Student: How does an antibody grip a surface where greasy side chains lie among charges of both signs? That is the problem at this site on the biotin carboxyl carrier protein subunit of acetyl-CoA carboxylase, from Bacillales.

The target is: MRIISSVSGTVNRLYVKEGQNVALNSIVAIIESMKMEIPIESNSVGKVIQLKVKIGEFVNEGDEIIELEK

The starting Fv, numbered sequentially along each chain, is: VH: QVQLVQSGAEVKKPGASVKVSCKASGYDFEFEGFNWVRQATGQGLEWMGGMIPVADLEGYAQKFQGRVTMTTNTAISTAYMELSSLRSEDTAVYYCVRAQPVNAGGRLASFLGPWGQGTLVTVSS VL: QSVLTQPPSASGTPGQRVTISCSGSSSNIGKYLVSWYQQLPGTAPKLLIYSNNKRPSGVPDRFSGSKSGTSASLAIGGLQSEDEADYYCAAAKISTKIYAVFGGGTRLTVL

A model of the two together, with the target as the first chain:
Amino acid sequence: MRIISSVSGTVNRLYVKEGQNVALNSIVAIIESMKMEIPIESNSVGKVIQLKVKIGEFVNEGDEIIELEK
Amino acid sequence: QVQLVQSGAEVKKPGASVKVSCKASGYDFEFEGFNWVRQATGQGLEWMGGMIPVADLEGYAQKFQGRVTMTTNTAISTAYMELSSLRSEDTAVYYCVRAQPVNAGGRLASFLGPWGQGTLVTVSS
Amino acid sequence: QSVLTQPPSASGTPGQRVTISCSGSSSNIGKYLVSWYQQLPGTAPKLLIYSNNKRPSGVPDRFSGSKSGTSASLAIGGLQSEDEADYYCAAAKISTKIYAVFGGGTRLTVL
């Protein structure tokens, strides 16, 4: 299961690490877009398999940022 | 469920230091962070400072700058607050508290809670 | 101290609606989100309102918040005896910076 960025911007924060369990609608990342802090929420319950991005990295809208195991 | 359990009451002399611990469970405070708030008897709440360890962010109320140190031991999920050069007016209950991020209409917000049970620190000669 | 100003006390009778004000400045309430906390005697504070006007799960809908300019307000409708407590407003940004300030608190008495 993939969590994607809803906006283009810079990864300001990650709230999860690989191996962590996440709940539905929990905030997992903050993307800074045009000086706004946009929260990214998990769309499912699962364990984080991989972080696809790092803090400070630019992402485009639709880019995968976190991969979950179902 | 999130829990914050603090160390027990302390009695100190003026000029000493105190270190209060706060053990977290049910959340990873390394990513969400923690805050310290104190309350003297019969008085209001006073924010002392906070920290988000993974982001290397911290902030202190100006009143406590230079006297307060916040540290963590992530292996045991424990945060610490040390207040030095104690004075009688530092007699208070000291709370650790989670700073929970929340999505407020597409924008990031935060609030304080849940709170630890509090640690009474008494400073007397 | 740059503290949010609240009336030190408020009172009402059961069933009444009471409001508690919180006055700040452009440097706090004017740019940061407001939350409200209830503190029952001998206990840690409890969140009542976040993000100016939102209630967390488990808080009765008779509690409501609002913000206008540099001021905020907590309203308690249908006042009950268990609402007797201290109430604090706060303005905070704990995300890309770490900052918070509390109001001085309001002691609510239910007559």

Tutor: Every structure and outcome here is a prediction, with no binding measurement behind it. Initially, heavy-chain Phe31 and Pro101 lie against target Tyr15, while the heavy-chain CDR3 runs along the target strand bearing Met36, Glu37 and Pro39. The light-chain CDR3 also reaches Glu37.

Student: What does heavy-chain G106I do?

Tutor: Computed binding goes down. Gly106 only grazes target Glu37, Ile38 and Pro39, and the mutant cannot be placed reliably. A branched side chain may crowd the strand or restrict the loop.

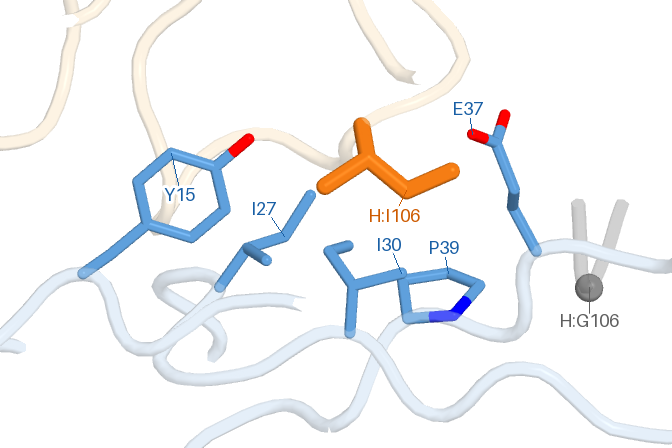
Heavy-chain G106I is overlaid on the earlier pose near target Ile30, Glu37 and Pro39, with the old side chain gray, the new orange and target residues blue. The close-ups each come from a single predicted structure, whose polar contacts are dashed; the discussion ignores those that don't recur across predictions.

Student: And heavy-chain F31G/P101L/N103P/G106F?

Tutor: The modelled interface deteriorates sharply, and the pose becomes uncertain. The substitutions remove the ring lying on target Tyr15, Val16 and Lys17, and the amide that hydrogen-bonds to target Glu41. Their effects cannot be separated.

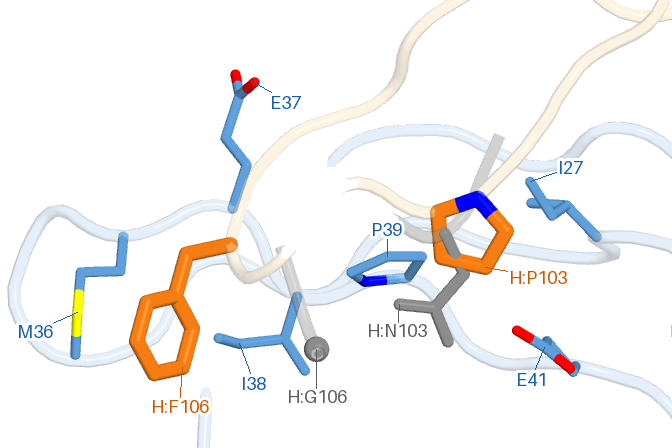
Heavy-chain N103P/G106F is shown with target Glu37, Pro39 and Glu41.

Student: What about heavy-chain F31L/L108N?

Tutor: It scores below the parent sequence, with no dependable pose. Leu108 rests on target Ile30 and forms a backbone-to-backbone hydrogen bond with Glu37. Polar asparagine may suit that greasy spot poorly, though losing the Phe31 ring could also matter.

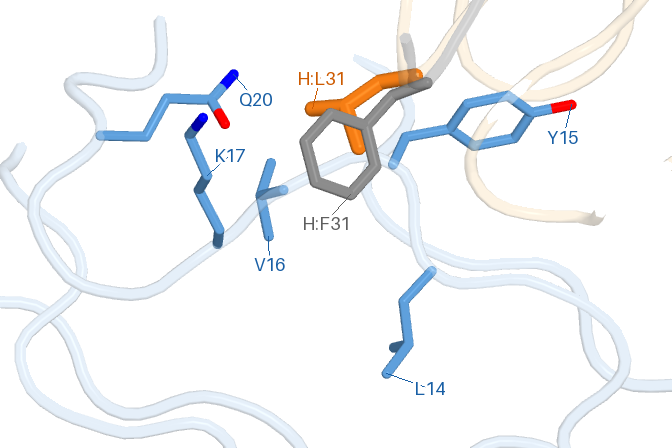
Heavy-chain F31L is overlaid on the earlier pose beside target Tyr15, Val16 and Lys17.

Student: How does light-chain K93G fare?

Tutor: It is predicted to diminish binding. Lys93 forms a salt bridge with target Glu37, which glycine cannot do. That loss is a plausible cause, although the mutant's placement is unresolved.

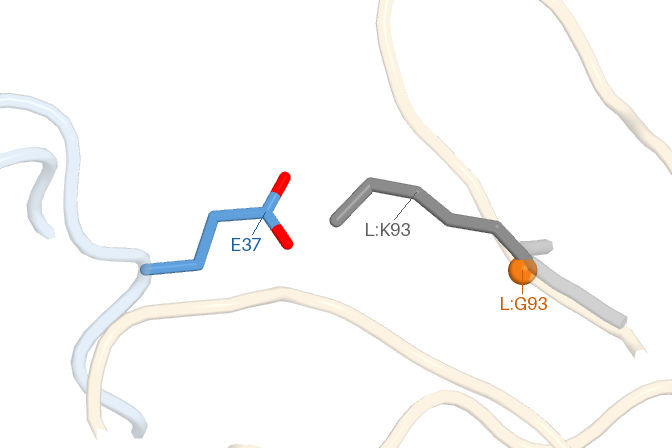
Light-chain K93G is overlaid on the earlier pose near target Glu37.

Student: Take heavy-chain F31Y/V54I/V102I with light-chain S95D.

Tutor: Computed binding goes down, and no trustworthy pose emerges. The heavy-chain substitutions are conservative, whereas light-chain Ser95, a hydrogen-bond partner of target Glu37, becomes an acid. Repulsion is possible, but this mutant does not isolate it.

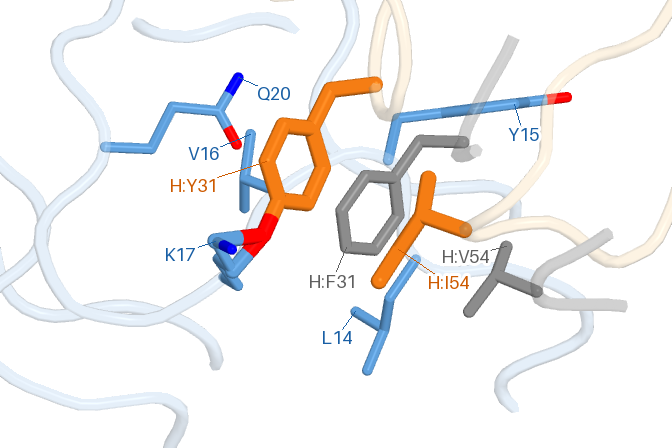
Heavy-chain F31Y/V54I appears with target Leu14, Tyr15 and Lys17.

Student: What happens with heavy-chain P101R?

Tutor: The modelled interface improves, making this the parent sequence. Like proline, arginine lies against target Tyr15, and its long, cationic side chain may suit an aromatic ring better. Heavy-chain Ala55 now meets Tyr15 too, heavy-chain Val54 reaches target Val16, and heavy-chain Phe31 trades target Lys17 for Ser26.

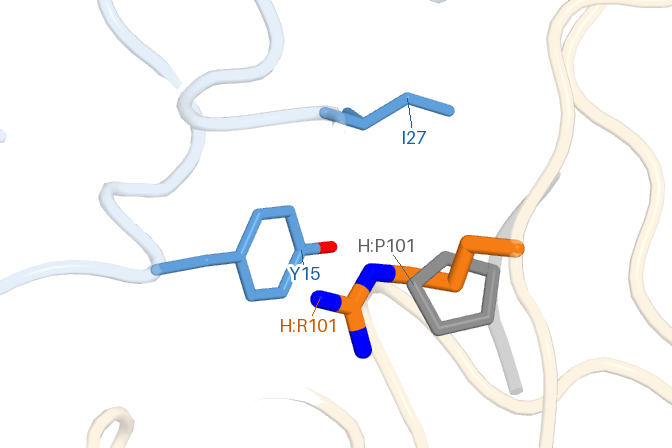
Heavy-chain P101R is shown beside target Tyr15 and Ile27.

Student: And heavy-chain V54L?

Tutor: It scores about level with the parent sequence and is not kept. Valine contacts target Tyr15, Val16 and Lys17, while leucine contacts Lys17 and Gln20, apparently an even exchange.

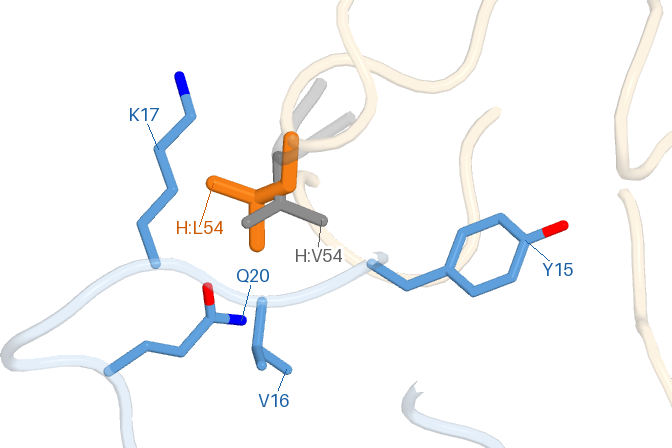
Heavy-chain V54L is drawn with target Tyr15, Val16, Lys17 and Gln20.

Student: What of heavy-chain G113D?

Tutor: Computed binding is essentially unchanged, so glycine stays. Neither residue makes lasting contact with the target, leaving the added charge no evident partner there.

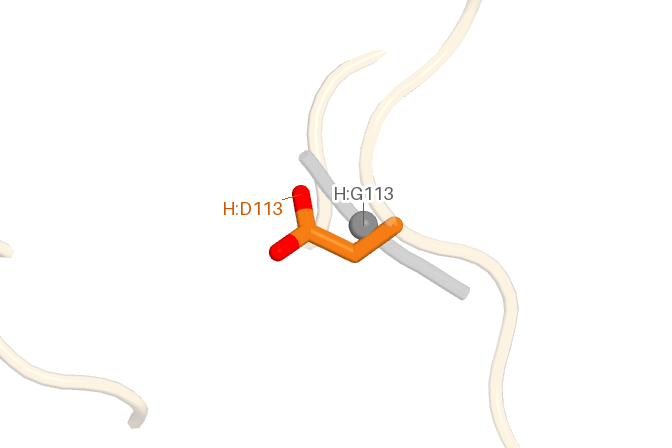
Heavy-chain G113D is shown, with no target residue close enough to draw.

Student: Suppose heavy-chain V54L comes with light-chain K31S/T96S/K97D.

Tutor: That is predicted to boost binding, and all four carry forward. Light-chain Ser96 keeps threonine's hydrogen bond to target Glu37 but sheds its packing on Arg13, Ile30 and Glu37. Heavy-chain Leu108 recovers its backbone bond to Glu37. Light-chain positions 31 and 97 make no steady contact here, though removing lysines might ease the approach to target Arg13. V54L alone is neutral, so the light chain probably contributes.

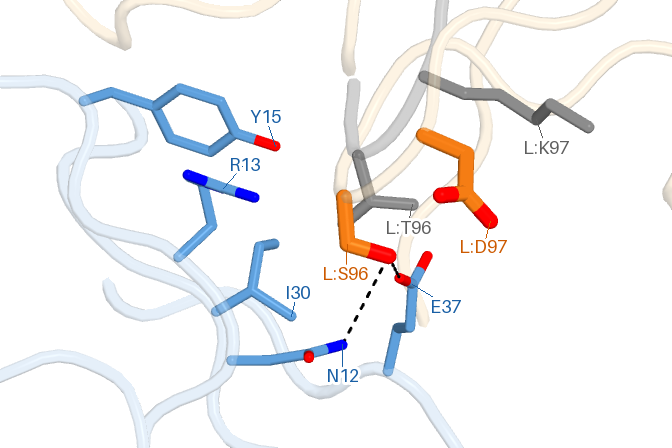
Light-chain T96S/K97D appears near target Arg13, Tyr15 and Glu37.

Student: How about heavy-chain N103F?

Tutor: Computed binding goes down steeply. Asn103 sits against target Pro39 and hydrogen-bonds to Glu41. Phenylalanine is bulkier and cannot make that bond, which may explain why the mutant finds no convincing pose.

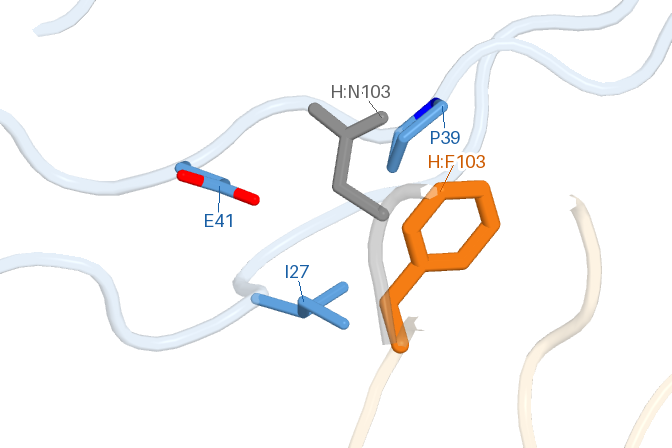
Heavy-chain N103F is shown with target Ile27, Pro39 and Glu41.

Student: And light-chain I94G?

Tutor: It scores above the parent sequence and replaces it. The contacts do not explain why: neither residue holds on to the target, and light-chain Ser95 even loses a backbone hydrogen bond to target Tyr15.

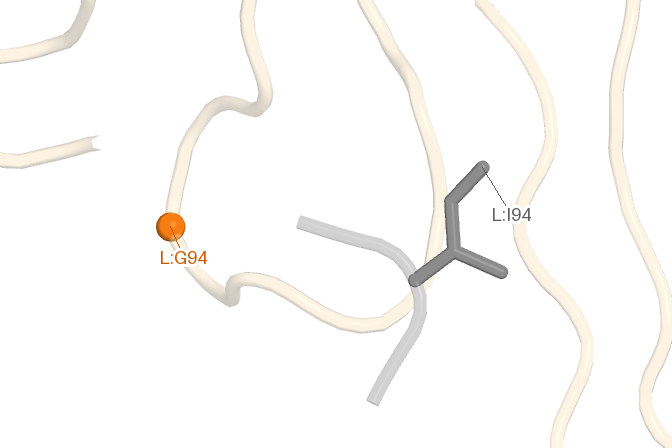
Light-chain I94G is shown with the old binder overlaid on the new pose and no target residue near enough to draw.

Student: What does heavy-chain F31L/G106L do?

Tutor: The modelled interface deteriorates greatly. Phe31 spans target Tyr15, Val16 and Ser26, whereas leucine retains only Tyr15. Leu106, like glycine, merely brushes the target strand. Lost ring coverage and a strained loop are both candidates.

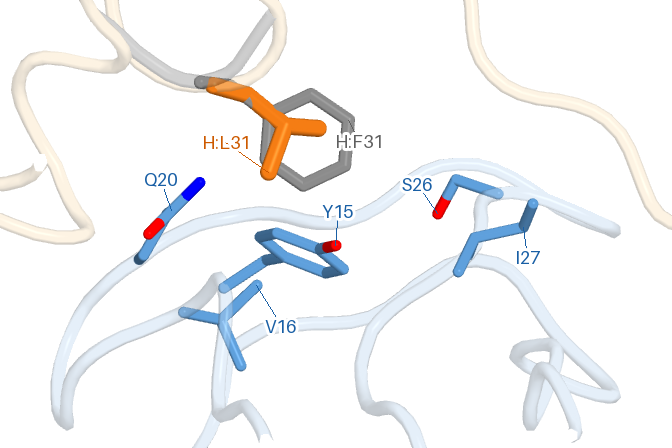
Heavy-chain F31L is drawn beside target Tyr15, Val16 and Ser26.

Student: Consider heavy-chain G106A with light-chain D97N.

Tutor: This scores far below the parent sequence, and its pose is uncertain. In the current parent sequence, light-chain Asp97 forms a salt bridge with target Arg13 and a hydrogen bond with Tyr15. Asparagine forfeits the charge, but the added methyl at heavy-chain 106 could also be responsible.

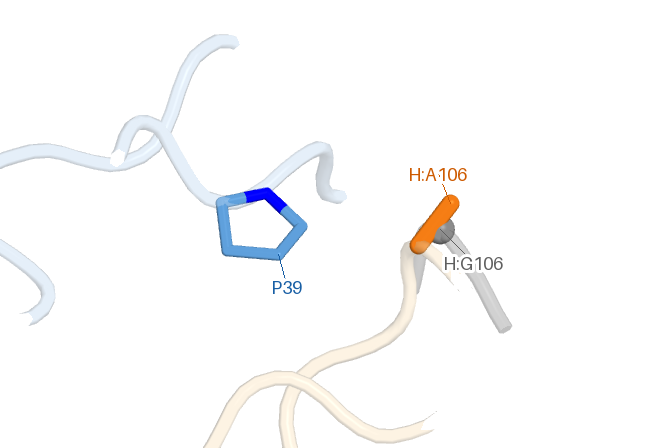
Heavy-chain G106A is shown near target Pro39.

Student: What about light-chain Y32L?

Tutor: It is predicted to diminish binding. Tyrosine just reaches target Glu37, and leucine has no persistent contact. So faint a touch explains little; the ring may support neighboring loops.

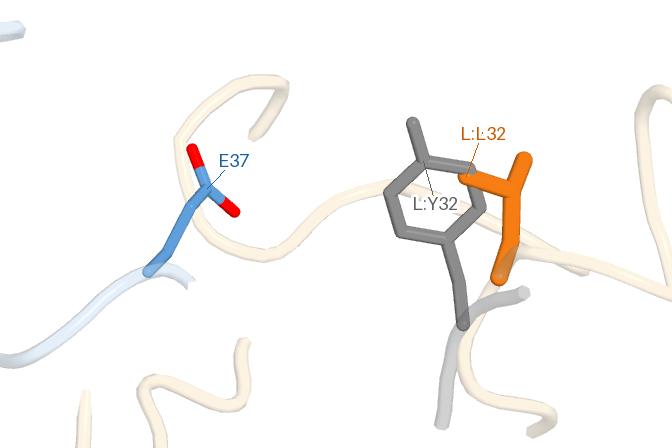
Light-chain Y32L appears with target Glu37.

Student: And heavy-chain F29I with light-chain L33Y?

Tutor: Computed binding goes up, and both join the parent sequence. Neither position engages the target before or after, so any effect is presumably indirect and cannot be assigned to either substitution.

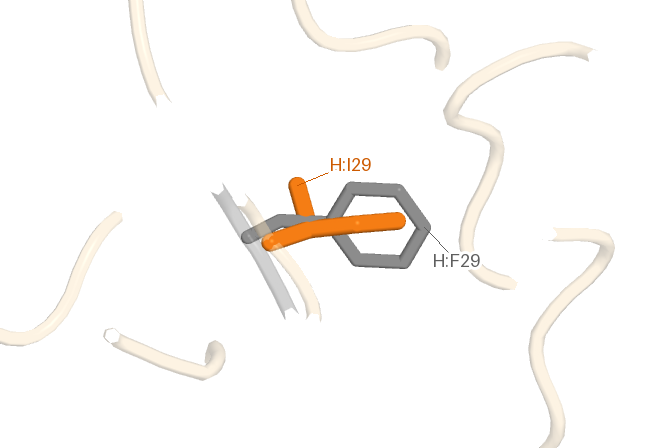
Heavy-chain F29I is shown, with no target residue within drawing range.

Student: How does heavy-chain L57D fare?

Tutor: It is predicted to diminish binding severely. Leucine lies against target Arg13, and aspartate keeps that contact while adding a salt bridge. However, heavy-chain Asp56 loses its bridge to target Lys17, which pairs with heavy-chain Glu30 instead, and contacts with target Ser26 and Gln20 disappear. The new ion pair may not repay that rearrangement and the cost of stripping water from a charge.

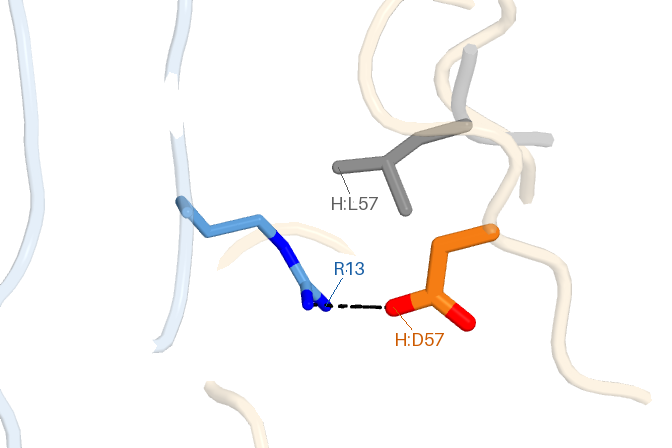
Heavy-chain L57D is drawn beside target Arg13.

Student: And heavy-chain L108I?

Tutor: The modelled interface deteriorates. Isoleucine extends the contact from target Ile30 to Ile27 and Pro39, but lacks leucine's backbone hydrogen bond to Glu37. Branching next to the backbone may disturb that pairing.

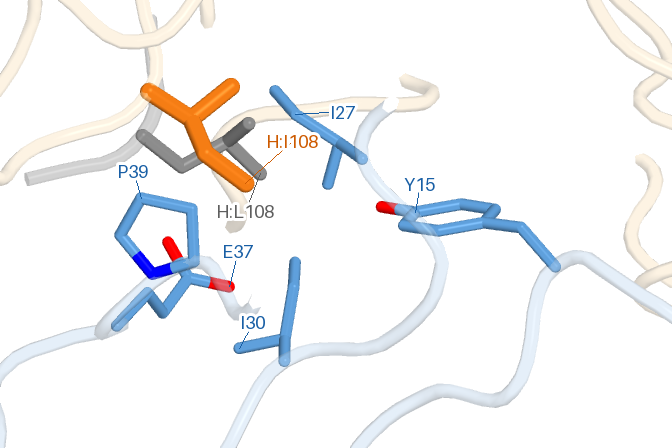
Heavy-chain L108I is shown among target Ile27, Ile30, Glu37 and Pro39.

Student: Which design comes out best overall?

Tutor: The one carrying heavy-chain F29I/V54L/P101R and light-chain K31S/L33Y/I94G/T96S/K97D. It scores far above the start, with a confidently predicted interface.

Its sequence is: VH: QVQLVQSGAEVKKPGASVKVSCKASGYDIEFEGFNWVRQATGQGLEWMGGMIPLADLEGYAQKFQGRVTMTTNTAISTAYMELSSLRSEDTAVYYCVRAQRVNAGGRLASFLGPWGQGTLVTVSS VL: QSVLTQPPSASGTPGQRVTISCSGSSSNIGSYYVSWYQQLPGTAPKLLIYSNNKRPSGVPDRFSGSKSGTSASLAIGGLQSEDEADYYCAAAKGSSDIYAVFGGGTRLTVL

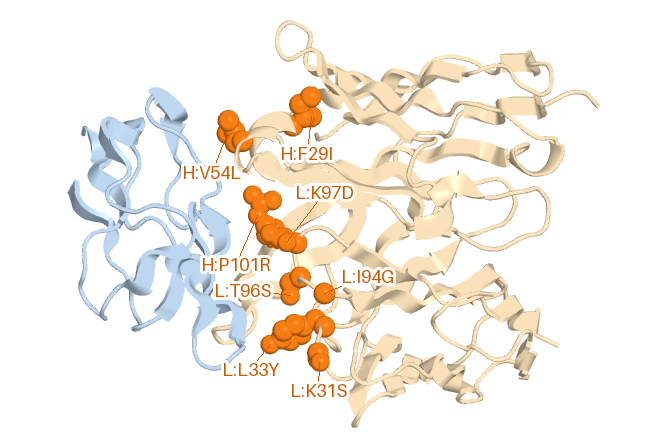
The whole final complex shows the target in pale blue, the binder in pale orange and side chains that differ from the start as orange spheres.

Student: So what does this target want from a binder?

Tutor: The predictions favor surrounding target Tyr15 with heavy-chain Arg101, Ile52, Ala55 and an aromatic Phe31, although Phe31 is never changed alone. Along the target strand, they favor heavy-chain Leu108 against Ile30 with its backbone bonded to Glu37, a small polar Asn103 for Glu41, and flexible Gly106. Light-chain Ser96 supplies a further hydrogen bond to Glu37.

Target Arg13 takes hydrophobic heavy-chain Leu57 alongside acidic light-chain Asp97, and target Lys17 pairs with heavy-chain Asp56. The predictions also favor keeping light-chain Lys93 and Tyr32. They argue against bulk at heavy-chain 103 or 106, branching beside the backbone at 108, and an acid at 57, even one that makes a salt bridge.